Client: My target is a bacterial SCP2 domain-containing protein: MRDFAQVLQTATEDFEFNREMRYYTGKLHVSIGNKAWLANYDDGKLLSVEPSGTDPEGAAIWIKGTDEQWNDMTAEYPRPFFQSLQSSSAKHGVLLSNTHQLYAYLPALNRLMQIFRQLNVKGA

The starting nanobody is: EVQLVESGGGLVQPGGSLRLSCAASGFTFSYALMSWVRQAPGKGLEWIGRIAMNGNTKYNPSLKSLVTISRDNSKNTLYLQMNSLRAEDTATYYCAKPKLGSSDYSDSIEALAYWGQGTTVTVSS

Where do they meet?

Consultant: Mainly along the target's strands. With each chain numbered sequentially, binder Tyr31 in CDR1 and Met53 in CDR2 pair backbone to backbone with target Val49 and Leu47, respectively. Binder Leu33 and Ala52 also rest on Leu47, while CDR3 reaches target Lys27, Leu38, Asn40 and Glu50. All structures and binding outcomes here are computed, not measured.

Client: In CDR3, Tyr105 hydrogen-bonds to target Asn40 and lies against it and Leu47. Would Y105D be preferred over the starting design?

Consultant: No, neither is predicted to bind better. Aspartate makes no lasting target contact, so the tyrosine's contacts seem dispensable in this background.

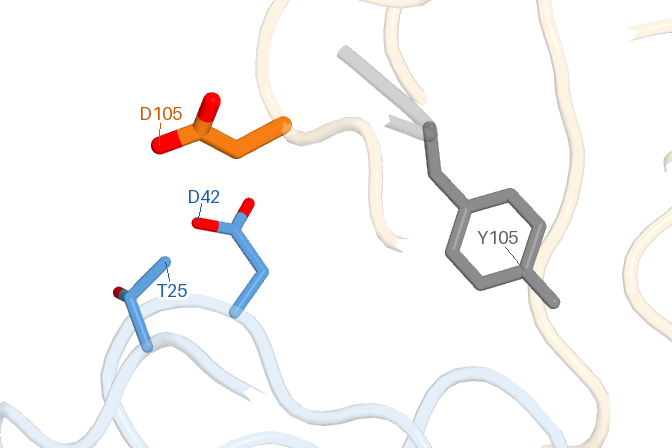
Y105D near target Thr25 and Asp42, with the old binder overlaid on the new pose, the old side chain gray, the new one orange and target residues blue. Only one of the repeated predictions is pictured each time, with dashes for its possible hydrogen bonds; some don't hold up in repeat predictions, and the text doesn't count them.

Client: Leu100 in CDR3 touches target Leu38. Does L100I improve predicted binding?

Consultant: No, modelled binding is on a par, so leucine stays. Isoleucine keeps Leu38 and adds target Glu50, but these similarly sized hydrophobic residues appear interchangeable.

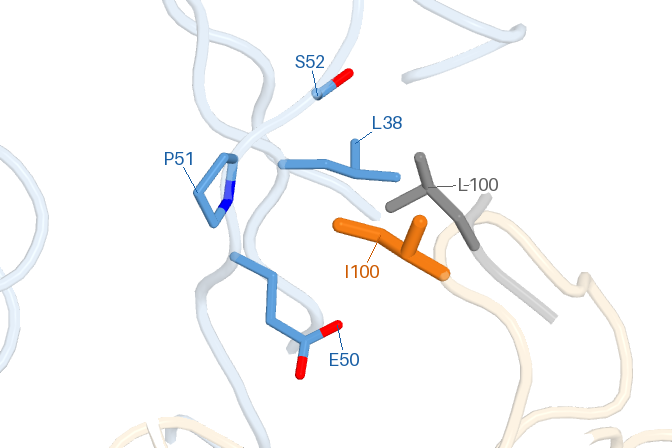
L100I with target Leu38, Glu50, Pro51 and Ser52.

Client: Asp107 in CDR3 has no stable target contact. Is D107N a help or a liability?

Consultant: It improves predicted binding and becomes the running best. Asparagine makes no stable contact either, so contacts don't explain the gain. Removing a negative charge may suit a site bearing Asp42 and Glu50.

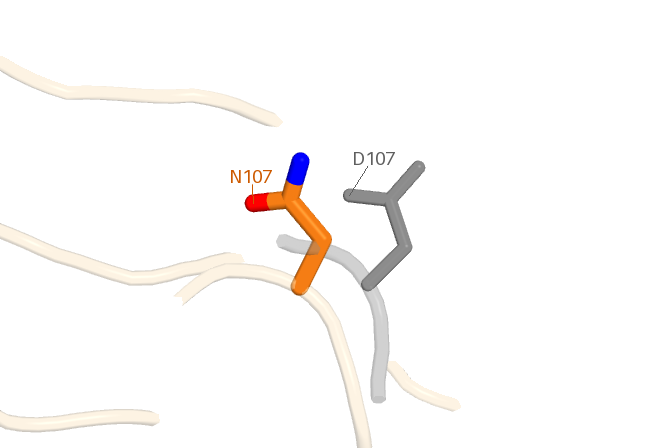
D107N, with no target residue close enough to draw.

Client: In this background, binder Tyr105 touches target Asn40 and Ser48, hydrogen-bonding to the serine. Is the Y105D variant expected to be a poorer binder than the running best?

Consultant: Yes, it is predicted to be poorer. Aspartate loses those contacts, although binder Ser102 gains a backbone hydrogen bond to target Asn40. The same replacement was neutral earlier, so its cost seems to depend on the surrounding loop.

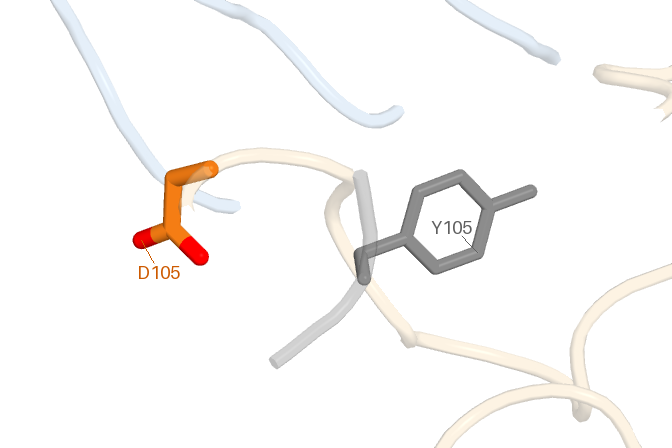
Y105D with the old binder overlaid on the new pose and no target residue close enough to draw.

Client: Lys97 in CDR3 forms a salt bridge with target Glu50. Would K97R be preferred?

Consultant: No, the running best is predicted to bind better. Arginine keeps the bridge, but binder Leu100 loses contact with target Ser52. The bulkier charged group may shift the loop.

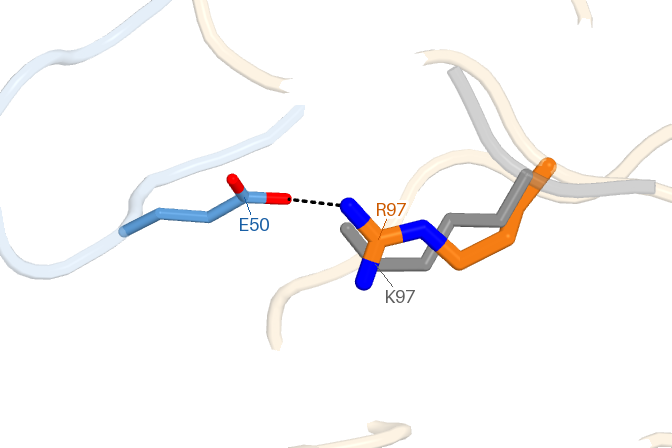
K97R with target Glu50.

Client: K97D reverses the charge facing that same Glu50. Has modelled binding improved?

Consultant: No, it has declined sharply in the prediction, and no reliable binding pose emerges. A carboxylate probably repels the glutamate that lysine attracts.

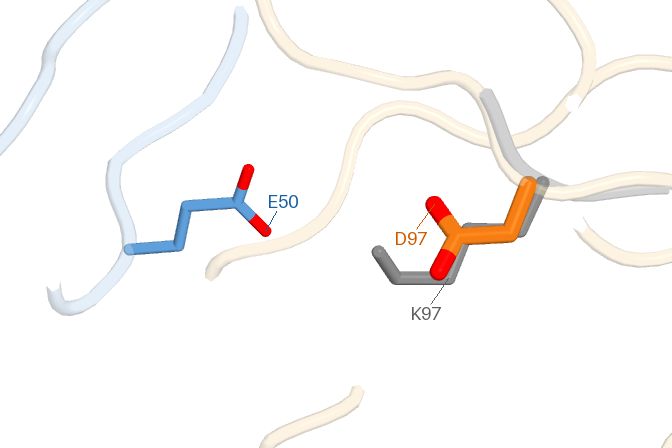
K97D with target Glu50.

Client: Arg50 in CDR2 forms a salt bridge with target Asp42. Does R50K help, or is it a liability?

Consultant: It's a predicted liability. Lysine only grazes target Asp42 and Leu47. Positive charge alone seems insufficient, and the bridge may need arginine's reach and broad guanidinium group.

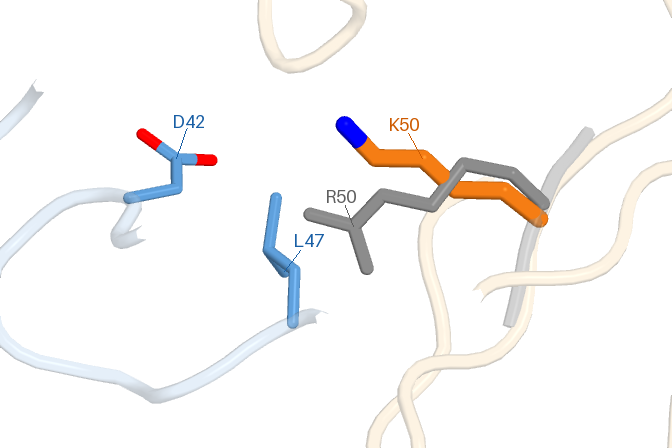
R50K with target Asp42 and Leu47.

Client: Besides its backbone bond to target Leu47, binder Met53 nestles against Gln9 and the stretch from Leu46 to Val49. Is M53K expected to bind more poorly?

Consultant: Yes, it is predicted to be far poorer, with no dependable pose. Lysine is similarly long and flexible, but burying its charge against this largely nonpolar patch is probably costly.

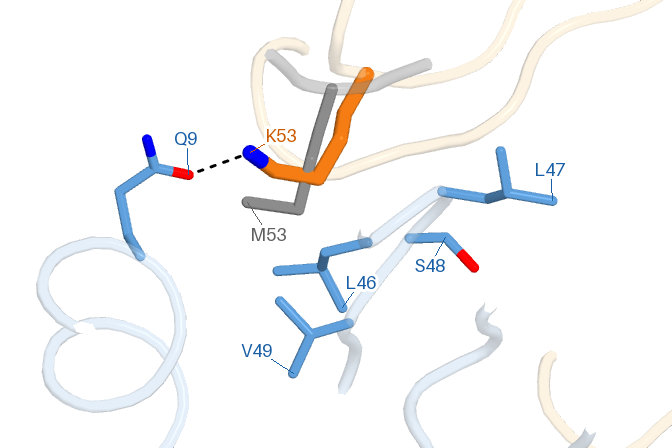
M53K with target Gln9, Leu46, Leu47, Ser48 and Val49.

Client: Ala52 in CDR2 sits on target Leu47. Would the A52I variant be preferred?

Consultant: No, the running best has better computed binding. Isoleucine still touches Leu47, but binder Arg50 loses its bridge to target Asp42. The added bulk may disturb that pairing.

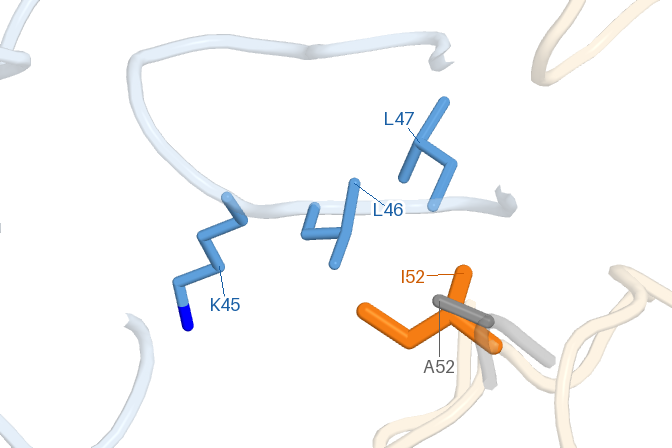
A52I with target Lys45, Leu46 and Leu47.

Client: R50L puts a hydrophobic residue where the binder's arginine pairs with Asp42. Does predicted binding improve?

Consultant: No, modelled binding declines. Leucine finds no lasting contact, and binder Lys58 also loses its salt bridge to Asp42, though binder Tyr105 now touches that aspartate. Together with R50K, this suggests that arginine holds the charged cluster together.

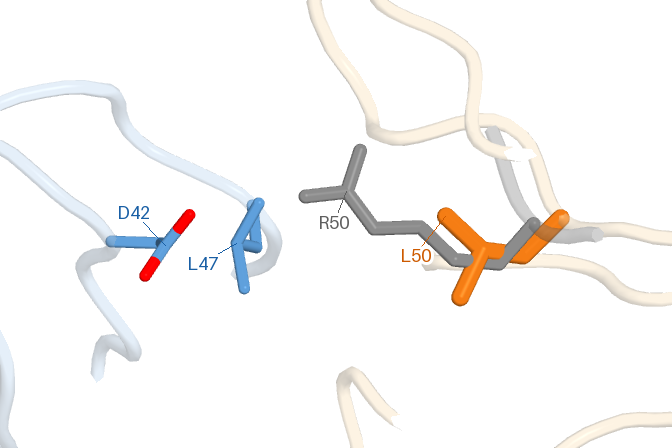
R50L with target Asp42 and Leu47.

Client: Binder Tyr105 touches target Asn40 and hydrogen-bonds to Ser48. Is Y105L a benefit or a liability?

Consultant: Neither; it's predicted to be neutral, so tyrosine stays. Leucine retains only Asn40, and binder Leu100 loses contact with target Glu50. In this background, a sizeable uncharged residue seems to suffice where aspartate does not.

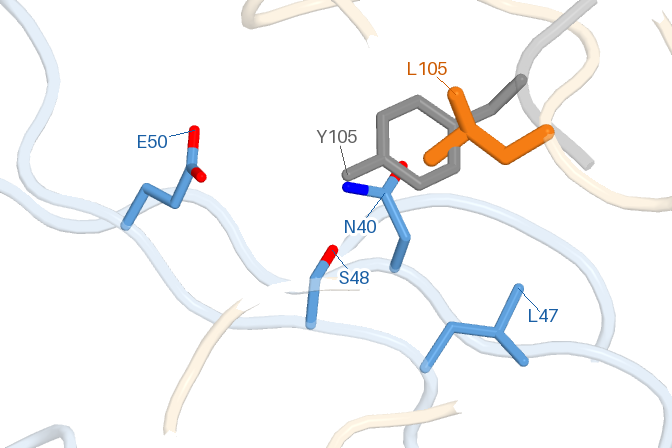
Y105L with target Asn40, Leu47, Ser48 and Glu50.

Client: Ala32 in CDR1 just brushes target Leu47, Ser48 and Glu50. Is A32T modelled as a poorer binder?

Consultant: No, it is predicted to be equivalent and isn't kept. Threonine settles against Glu50, but that contact apparently adds little.

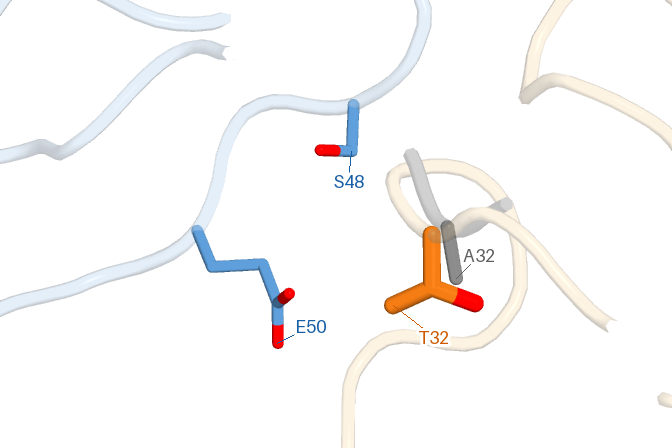
A32T with target Ser48 and Glu50.

Client: In the running best, binder Leu100 lies against target Leu38, Glu50 and Ser52. Would L100Y be preferred?

Consultant: No, the running best is expected to bind better. Tyrosine touches target Glu50, Pro51 and Ser52, and hydrogen-bonds to Ser52 and the backbone from Pro51 to Gly53. However, it leaves Leu38. The new bonds may not repay the cost of fitting the ring and stripping water from polar groups.

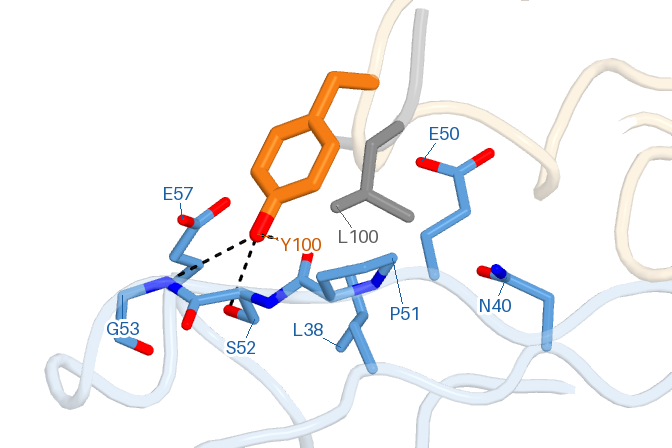
L100Y with target Leu38, Asn40, Glu50, Pro51, Ser52, Gly53 and Glu57.

Client: Asn54 in CDR2 makes only glancing contact with target Leu46. Does N54T improve predicted binding?

Consultant: Yes, computed binding improves, and the replacement joins D107N in the running best. Threonine rests against Thr12 on a target helix. Its methyl group may offer a better packing surface than asparagine's amide.

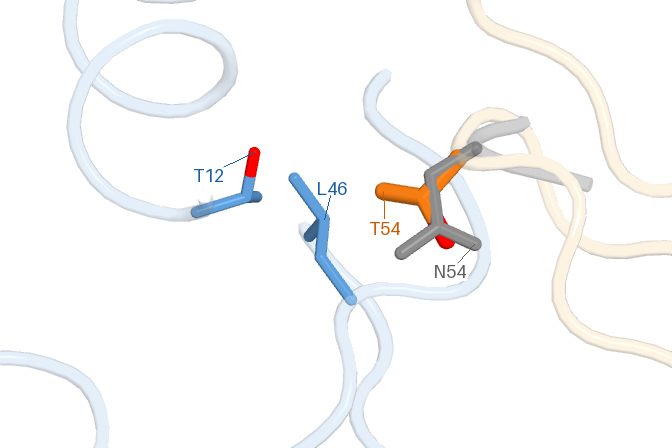
N54T with target Thr12 and Leu46.

Client: Binder Leu100 now touches just target Leu38. Does L100A help or hurt?

Consultant: It improves predicted binding and is carried forward. Alanine touches target Glu50 and makes a backbone hydrogen bond to Asn40. The backbone bond to target Lys27 also passes from binder Gly101 to Ser102. A small side chain probably lets the loop's backbone settle more favorably.

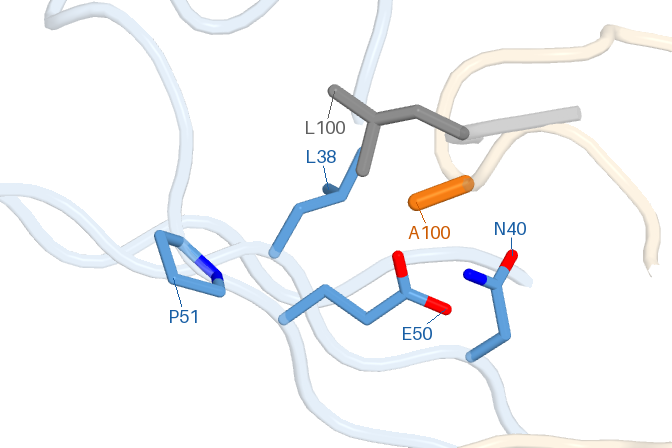
L100A with target Leu38, Asn40, Glu50 and Pro51.

Client: Binder Ala52 still rests on target Leu47. Is the A52V variant expected to be a poorer binder?

Consultant: Yes, far poorer in the prediction. Valine keeps Leu47, but binder Arg50 loses its bridge to Asp42, and binder Ala100 and Ser102 lose their backbone bonds to Asn40 and Lys27. Binder Gly101 regains its bond to Lys27, and Tyr105 presses against target Ser48. As with isoleucine, branching may crowd the interface. The backgrounds differ, so valine need not be inherently worse than isoleucine.

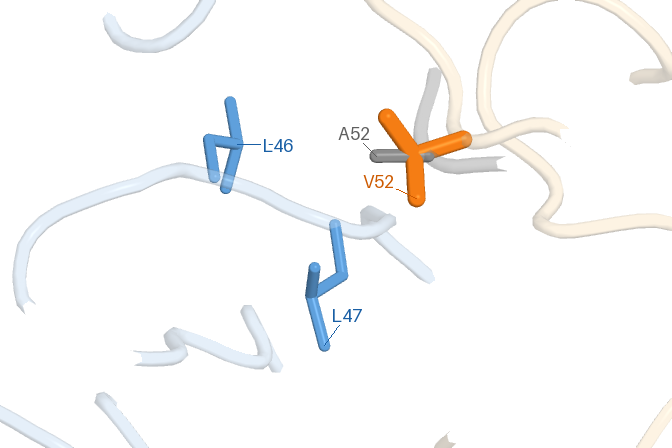
A52V with target Leu46 and Leu47.

Client: Which design comes out best overall?

Consultant: The one carrying N54T, L100A and D107N. It is predicted to bind far better than the start, with a confidently modelled interface. Its sequence is: EVQLVESGGGLVQPGGSLRLSCAASGFTFSYALMSWVRQAPGKGLEWIGRIAMTGNTKYNPSLKSLVTISRDNSKNTLYLQMNSLRAEDTATYYCAKPKAGSSDYSNSIEALAYWGQGTTVTVSS

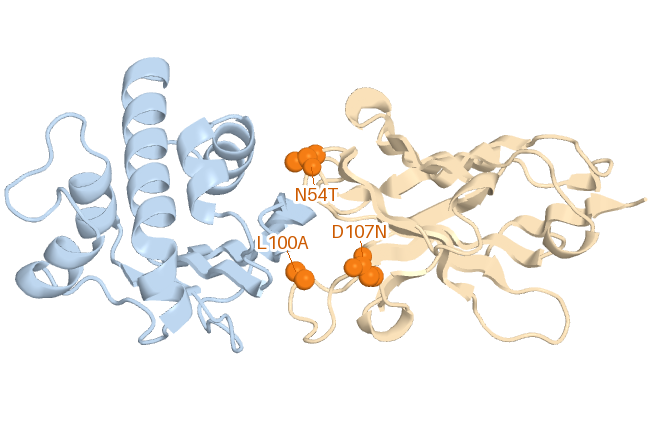
The whole final complex, with the target pale blue, the binder pale orange and the side chains changed by N54T, L100A and D107N as orange spheres.

Client: What does this target want from a binder?

Consultant: The predictions favor nonpolar cover over target Leu46 to Val49, supplied by binder Tyr31, Leu33, Ala52 and Met53, with backbone pairing from Tyr31 and Met53. Around that core they favor positive charges of the proper shape: binder Arg50 and Lys58 facing target Asp42, and Lys97 facing target Glu50.

Elsewhere on the binder, they favor threonine at 54 against target Thr12, neutral asparagine at 107, and a small residue at 100, where the CDR3 backbone bonds to target Asn40 and Lys27. Position 105 tolerates leucine as well as tyrosine.

They argue against branched side chains at 52, lysine at 53, lysine or leucine at 50, arginine and especially aspartate at 97, tyrosine at 100, and aspartate at 105 once Asn107 is present. Extra contacts alone do not ensure better predicted binding, so check what each replacement costs the residues around it.